# Nanobody variants against a Gordonia TY-Chap C-terminal domain-containing protein

The nanobody covers a mostly helical surface on its target, a TY-Chap C-terminal domain-containing protein from Gordonia. The surface is rich in glutamates, mixed with leucines and aromatic side chains, and it takes in a short loop bearing a methionine.

Target sequence: MEYRNQLESLMTLTAEQVDQACAGERINALVTLCYDEYLELRELAEEERANDADDRYAFYLQEASAWRDTARLLREIQAGGAATERAARSA

Starting nanobody: EVQLVESGGGLVQPGGSLTLSCAASGFTFSDYYMAWYRQAPGKKRELVAYIRPNGNEGYMKSVKGRFTISRDNAKNSVYLQMNSLRAEDTAVYYCAAGLSLREFDYWGQGTLVTVSS

A model of the two together, with the target as the first chain:
């Protein structure tokens, strides 16, 4: 599965963070970053809704969704690595 | 004294490309969120894109996939690459700097981008 292209298409992680993720490095830290970004953007979106700023509301919700999807991909990479490691030990 | 100086605006045809630059001075550039805002005549100023100190980016819906924000901390500069330009992208574009996404403390004077046949 070509995770690099999927991560790059979301336009969230930096090139360095994508490299780390694809190498299986720092996945937990990157997932934490994604959740932190998601929560911050959702809070900003709520504030913009209260201030009747509909275009910024959509901005922050869209970006929050991209970070949520990024976290999902990172967990897939992590799960694939764990499954590979379990298979290697069993063999 | 803090300064943000935009450049690169101009007249371009629909479908064309343009690169905006913003040179910053007077603060620790690498600690700041940088952003591009734009304002068309008679409209509210709107956030176009931002880039965090760590390099993570965000984009408004209508420009995502067409515009790319970037920063060069060695040159204290932020850029906006604008591709596939449309008439609705016509505006004065402003560079802004802040310590968070909630508030941008410093603003440039703006550079005009006109997209017209």
């Amino acid at each position: 599965m070509e995770y690099r292209n999927q991560l790059e298409s979301l336009m969230t992680l930096t090139a360095e963070q994508v490299d780390q993720a694809c190498a299986g490095e720092r996945i937990n830290a990157l997932v934490t970053l994604c959740y932190d970004e998601y929560l911050e953007l959702r809070e900003l979106a709520e504030e913009e809704r209260a201030n009747d700023a509909d275009d910024r509301y959509a901005f922050y919700l869209q970006e929050a969704s991209a970070w949520r999807d990024t976290a999902r991909l990172l967990r897939e990479i992590q799960a694939g690595g764990a499954a590979t490691e379990r298979a290697a030990r069993s063999a | 004294e803090v300064q943000l100086v935009e450049s690169g605006g101009g007249l371009v045809q629909p479908g064309g490309s343009l690169t905006l630059s913003c040179a910053a001075s007077g603060f620790t550039f690498s600690d700041y969120y940088m952003a591009w805002y734009r304002q068309a005549p008679g409209k509210k100023r709107e956030l176009v894109a931002y880039i965090r100190p760590n390099g993570n980016e965000g984009y408004m819906k209508s420009v995502k996939g067409r515009f790319t924000i970037s920063r060069d901390n060695a040159k204290n500069s932020v850029y906006l690459q604008m591709n596939s330009l449309r008439a609705e992208d016509t505006a004065v574009y402003y560079c802004a700097a802040g310590l968070s996404l909630r508030e941008f403390d410093y603003w440039g004077q703006g550079t005009l981008v006109t997209v017209s046949s």

All structures here are computed, and every statement about binding comes from prediction rather than measurement. Residues are numbered sequentially along each chain, not by an antibody scheme.

In the starting model, the binder's CDR2 and neighbouring framework residues gather around target F59 and reach target M11, E37, Q62 and W67, while CDR3 lies against target L44. Each round mutates the template, meaning the best design so far, and is compared with it.

## 1. E57→T

Binder E57, in CDR2, only grazes target M11, T12 and E63. With threonine in its place, predicted affinity rises, and T57 enters the template.

The threonine makes the same marginal contacts, so no new interaction accounts for the gain. A plausible reason is the removal of a negative charge near target E63, on an already acidic surface.

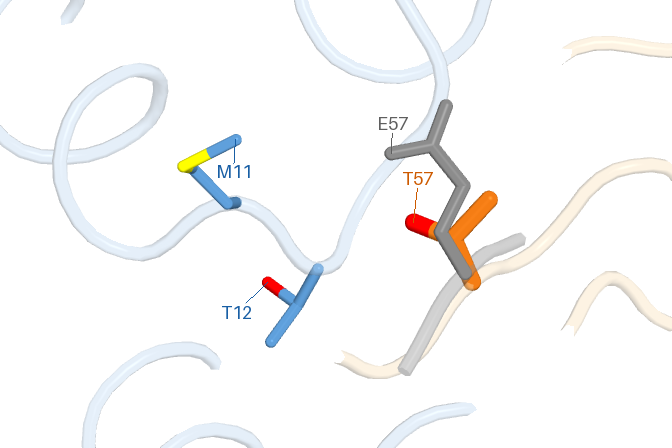
Binder E57→T beside target M11 and T12, with the old side chain in gray, the new one in orange and target residues in blue. Here and below, any dashes link polar atoms that lie close in one sampled model; a bond that most other predictions lack is treated as absent in the text.

## 2. N54→S

Binder N54 sits in CDR2, in light contact with target T14 and L33. Changing it to serine leaves predicted affinity about level, and the template keeps N54.

The shorter side chain brushes target T14 alone. Neither small polar residue appears to contribute much from this peripheral position.

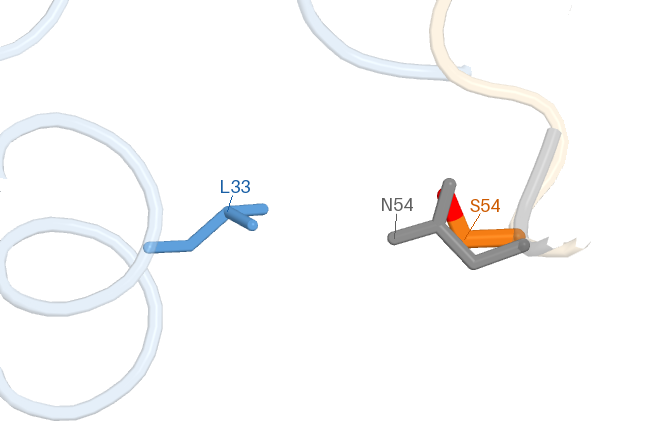
Binder N54→S with target L33.

## 3. G58→S

Binder G58, also in CDR2, has no side chain and lies just within reach of target F59 and E63. Predicted affinity falls with serine, so the glycine stays.

The serine rests against both target residues and forms a hydrogen bond with E63. These added contacts do not explain the loss. Even a small side chain may crowd this spot, or the backbone may prefer a shape that glycine adopts more easily.

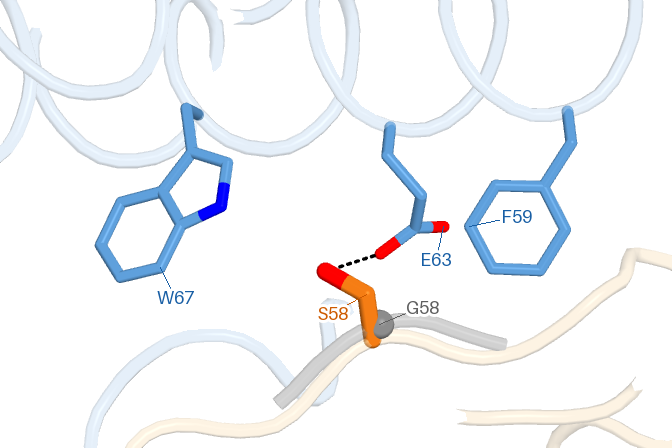
Binder G58→S with target F59, E63 and W67.

## 4. R52→K + N54→S

In CDR2, binder R52 lies against target E37 and forms salt bridges with target E37 and E40, while binder N54 skims target T14 and L33. The double mutation produces no appreciable change in predicted affinity and is not carried forward.

Lysine keeps both salt bridges but lacks the arginine's packing, and serine again just reaches target T14. In this setting, either positive side chain seems able to serve the acidic pair.

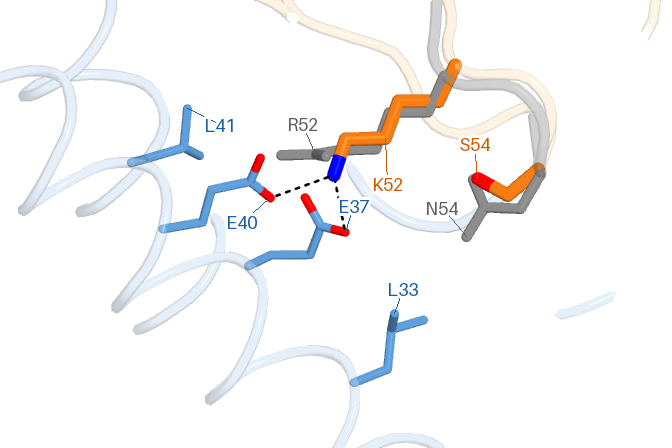
Binder R52→K + N54→S with target L33, E37, E40 and L41.

## 5. L101→Y

Binder L101, in CDR3, makes a hydrophobic contact with target L44. When it becomes tyrosine, predicted affinity falls sharply, and the template retains leucine.

The variant cannot be placed reliably on the target, so its contacts are unknown. The longer, rigid ring with its polar hydroxyl may not fit where one leucine meets another.

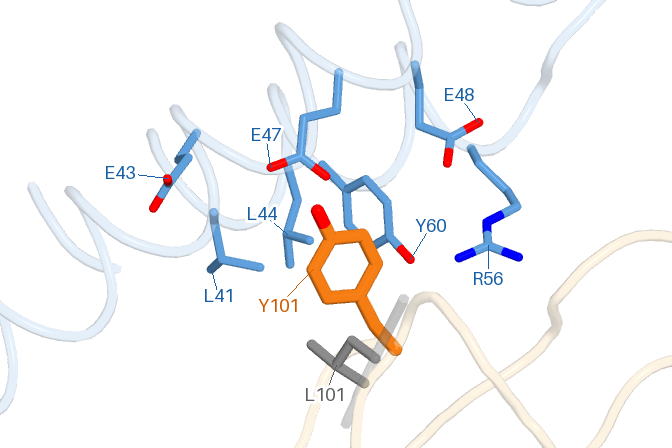
Binder L101→Y laid onto the template's pose, with target L41, E43, L44, E47, E48, R56 and Y60.

## 6. R102→L

In the template, binder R102 of CDR3 forms salt bridges with target E43 and E47 and leans on target L44. Leucine here brings a large fall in predicted affinity, and R102 is kept.

The leucine still meets target L44, but the salt bridges are gone. Because the hydrophobic contact survives, the arginine's value probably lies mainly in pairing its charge with the glutamates.

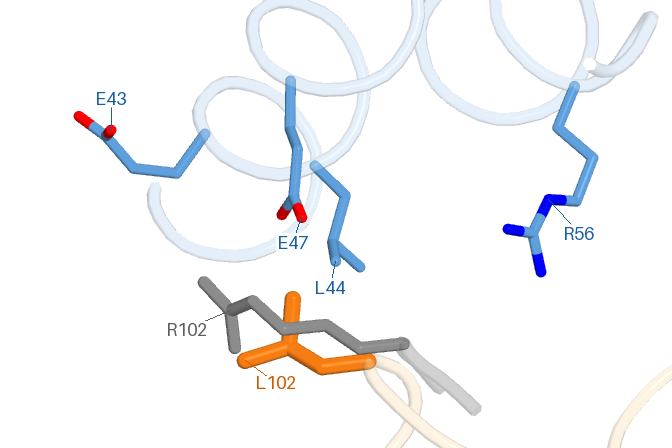
Binder R102→L with target E43, L44, E47 and R56.

## 7. N54→S + N56→L

Binder N56, in CDR2, hydrogen-bonds to target Q17 and the backbone of target T12, and it sits against target W67. Binder N54 has only its faint contacts with target T14 and L33. Predicted affinity rises with the pair of mutations, and both join the template.

Binder L56 gives up the hydrogen bonds and packs against target L33, E37 and W67, while binder S54 has no consistent partner. Since N54→S alone makes little difference in round 2, the leucine is the likely source of the gain. Burying nonpolar surface beside a tryptophan and a leucine may be worth more than hydrogen bonds for which water competes.

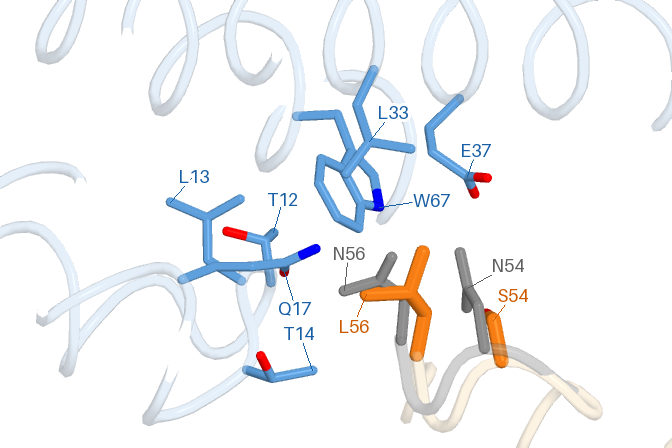
Binder N54→S + N56→L with target T12, L13, T14, Q17, L33, E37 and W67.

## 8. G58→F

Phenylalanine replaces binder G58, which still makes only glancing contact with target F59 and E63. Predicted affinity falls steeply, and the template is unchanged.

No dependable model of the complex emerges. An aromatic ring could in principle stack with target F59, but the result suggests that the binder's backbone lies too close to the target helix to leave room for one.

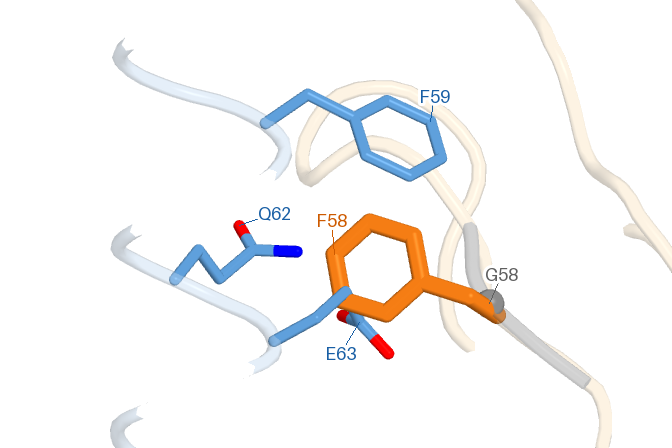
Binder G58→F laid onto the template's pose, with target F59, Q62 and E63.

## 9. G58→Y

The same binder glycine, next to target F59 and E63, now becomes tyrosine. The fall in predicted affinity is large, and G58 remains.

The binding geometry is again uncertain. Adding a hydroxyl that could bond to a glutamate does not rescue the ring, which is consistent with a limit on space or backbone shape.

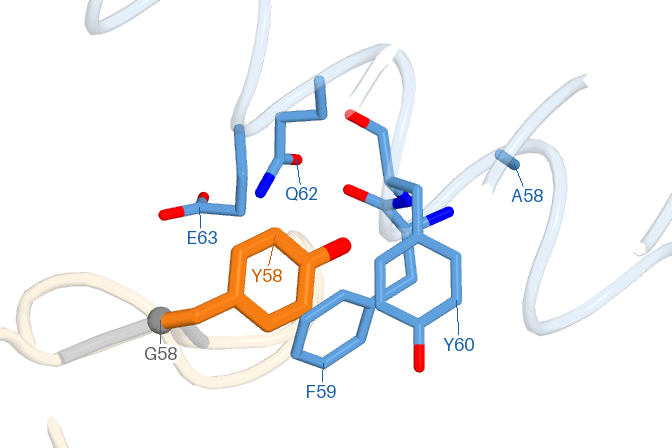
Binder G58→Y laid onto the template's pose, with target A58, F59, Y60, Q62 and E63.

## 10. T57→N + G58→M

These adjacent CDR2 residues both touch the target lightly, binder T57 at target M11 and E63, and binder G58 at target F59 and E63. With both mutated, predicted affinity falls far below that of the template, and neither change is adopted.

The model is too uncertain to assign contacts, and the two effects cannot be separated. The methionine is a reasonable suspect given the other substitutions at binder position 58, but the asparagine may also contribute.

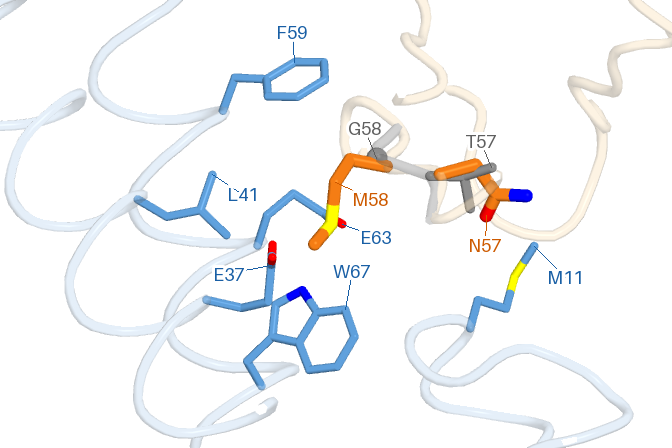
Binder T57→N + G58→M laid onto the template's pose, with target M11, E37, L41, F59, E63 and W67.

## 11. R52→K

Binder R52 bridges target E37 and E40 and packs against the former, now in a template carrying S54 and L56. On substitution with lysine, predicted affinity rises, and K52 is carried forward.

Both salt bridges persist, while the packing against target E37 is lost, as is a contact between binder L47 and target Y60. Nothing in these changes explains the gain. The variant in round 4 differs from this one only in having N56, so the benefit may depend on binder L56, which also touches target E37 and might fit better beside the slimmer lysine.

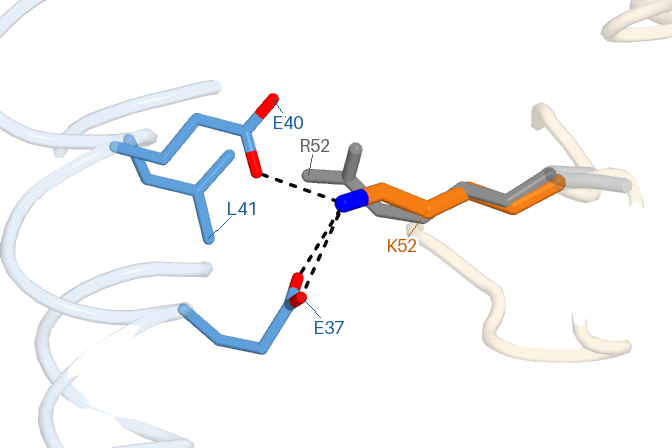
Binder R52→K with target E37, E40 and L41.

## 12. L56→F

In the current template, binder L56 nestles against target E37 and W67. Predicted affinity falls when phenylalanine takes its place, so leucine is retained.

The ring keeps those contacts and extends to target T14, Q17 and L33, but the wider footprint brings no benefit. It may fit less comfortably, or it may cover polar groups without offering them hydrogen bonds.

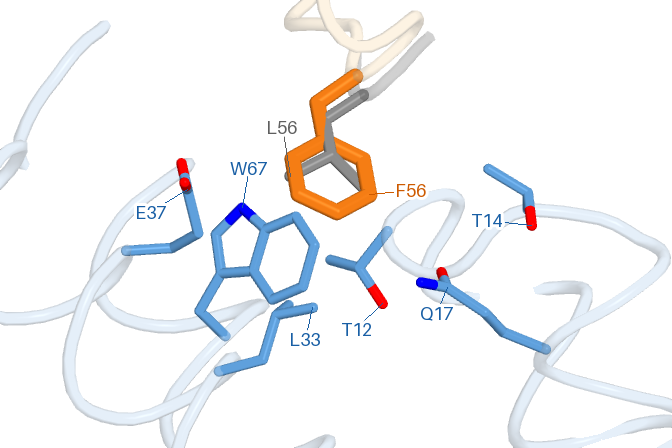
Binder L56→F with target T12, T14, Q17, L33, E37 and W67.

## 13. K52→Y + L101→Y

Binder K52 pairs with target E37 and E40, and binder L101 rests on target L44. Tyrosine at both positions gives a steep fall in predicted affinity, and the template stands.

The variant has no trustworthy bound pose. L101→Y is damaging by itself in round 5 and could be enough to account for this result. Losing the lysine's charge may add to the cost, but this round does not isolate it.

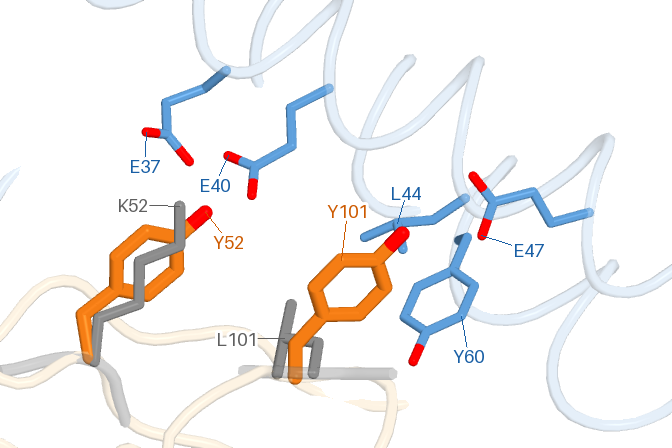
Binder K52→Y + L101→Y laid onto the template's pose, with target E37, E40, L44, E47 and Y60.

## 14. K52→D

Aspartate replaces binder K52, the salt-bridge partner of target E37 and E40. Predicted affinity falls by a wide margin, and the lysine stays.

The salt bridges disappear, and the new carboxylate sits near that of target E37. Attraction has probably turned into repulsion. Together with the tolerance for both arginine and lysine, this points to a need for positive charge here.

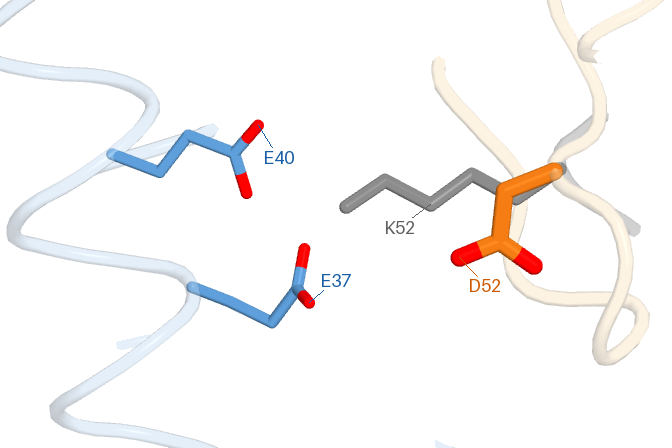
Binder K52→D with target E37 and E40.

## 15. Y50→A

Binder Y50, in CDR2, sets its aromatic side chain against target F59. Alanine leads to a large fall in predicted affinity, so Y50 is kept.

The alanine scarcely reaches target F59, and the effects spread. Binder M60 also loses its contact with that ring, and binder Y59 loses its backbone hydrogen bond to target Q62. A new backbone hydrogen bond from binder R102 to target R56 does not compensate. The tyrosine therefore seems both to cover target F59 and to help seat the neighbouring part of the binder.

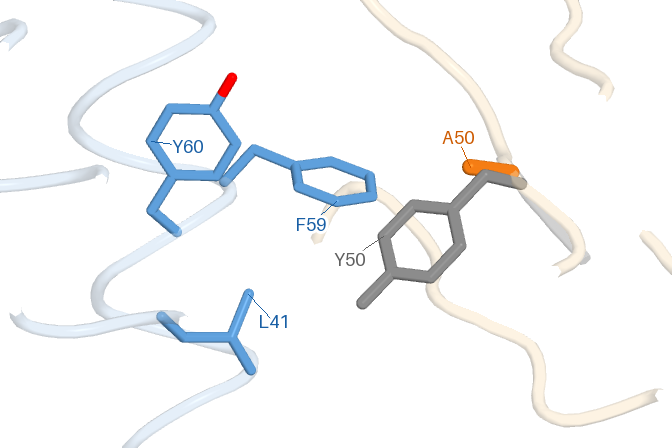
Binder Y50→A with target L41, F59 and Y60.

## 16. T57→S

Binder T57 lies at the fringe of target M11 and E63. Predicted affinity holds roughly steady with serine, and the template keeps threonine.

Serine makes the same slight contacts, so the threonine's methyl group appears unimportant. This fits the idea that the gain in round 1 comes from removing the glutamate.

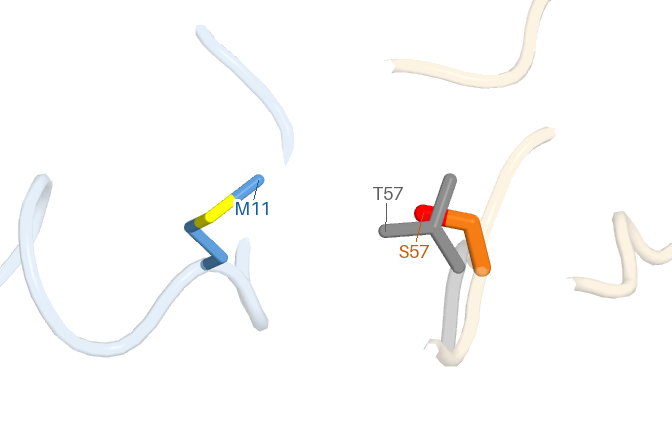
Binder T57→S with target M11.

## The top-ranked design

The best design in the series is the variant from round 11, which differs from the start by R52→K + N54→S + N56→L + E57→T. Its predicted affinity is far above that of the starting nanobody, and its interface is modelled with confidence.

Final nanobody: EVQLVESGGGLVQPGGSLTLSCAASGFTFSDYYMAWYRQAPGKKRELVAYIKPSGLTGYMKSVKGRFTISRDNAKNSVYLQMNSLRAEDTAVYYCAAGLSLREFDYWGQGTLVTVSS

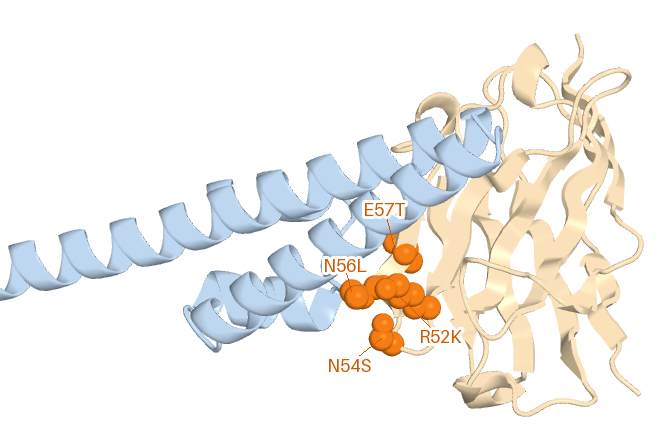
The whole final complex, with the target in pale blue, the binder in pale orange and the side chains that differ from the start as orange spheres.

## What this target wants from a binder

The predictions favor positive side chains facing the target's glutamates. Binder position 52 serves target E37 and E40, with lysine preferred to arginine once binder L56 is present, and binder R102 serves target E43 and E47. Alongside these charges, the models favor well-sized packing groups: binder Y50 on target F59, binder L56 on target W67 and E37, and binder L101 on target L44. Binder position 57 does best with a small, neutral side chain, position 58 with glycine, and position 54 accepts asparagine or serine.

Other binder residues support the modelled interface, although no round tests them. Binder L47 and M60 flank target F59, binder Y59 and K61 form backbone hydrogen bonds to target Q62, and binder Y37 bonds to target R56. Binder K64 engages target L10, M11 and E63.

On the binder, the predictions argue against acidic residues at 52 or 57, loss of the charge at 102, truncation of Y50, any of the tested side chains at 58, and aromatic rings in place of the leucines at 56 and 101. On this surface, they favor matched charge and size over simply adding contacts.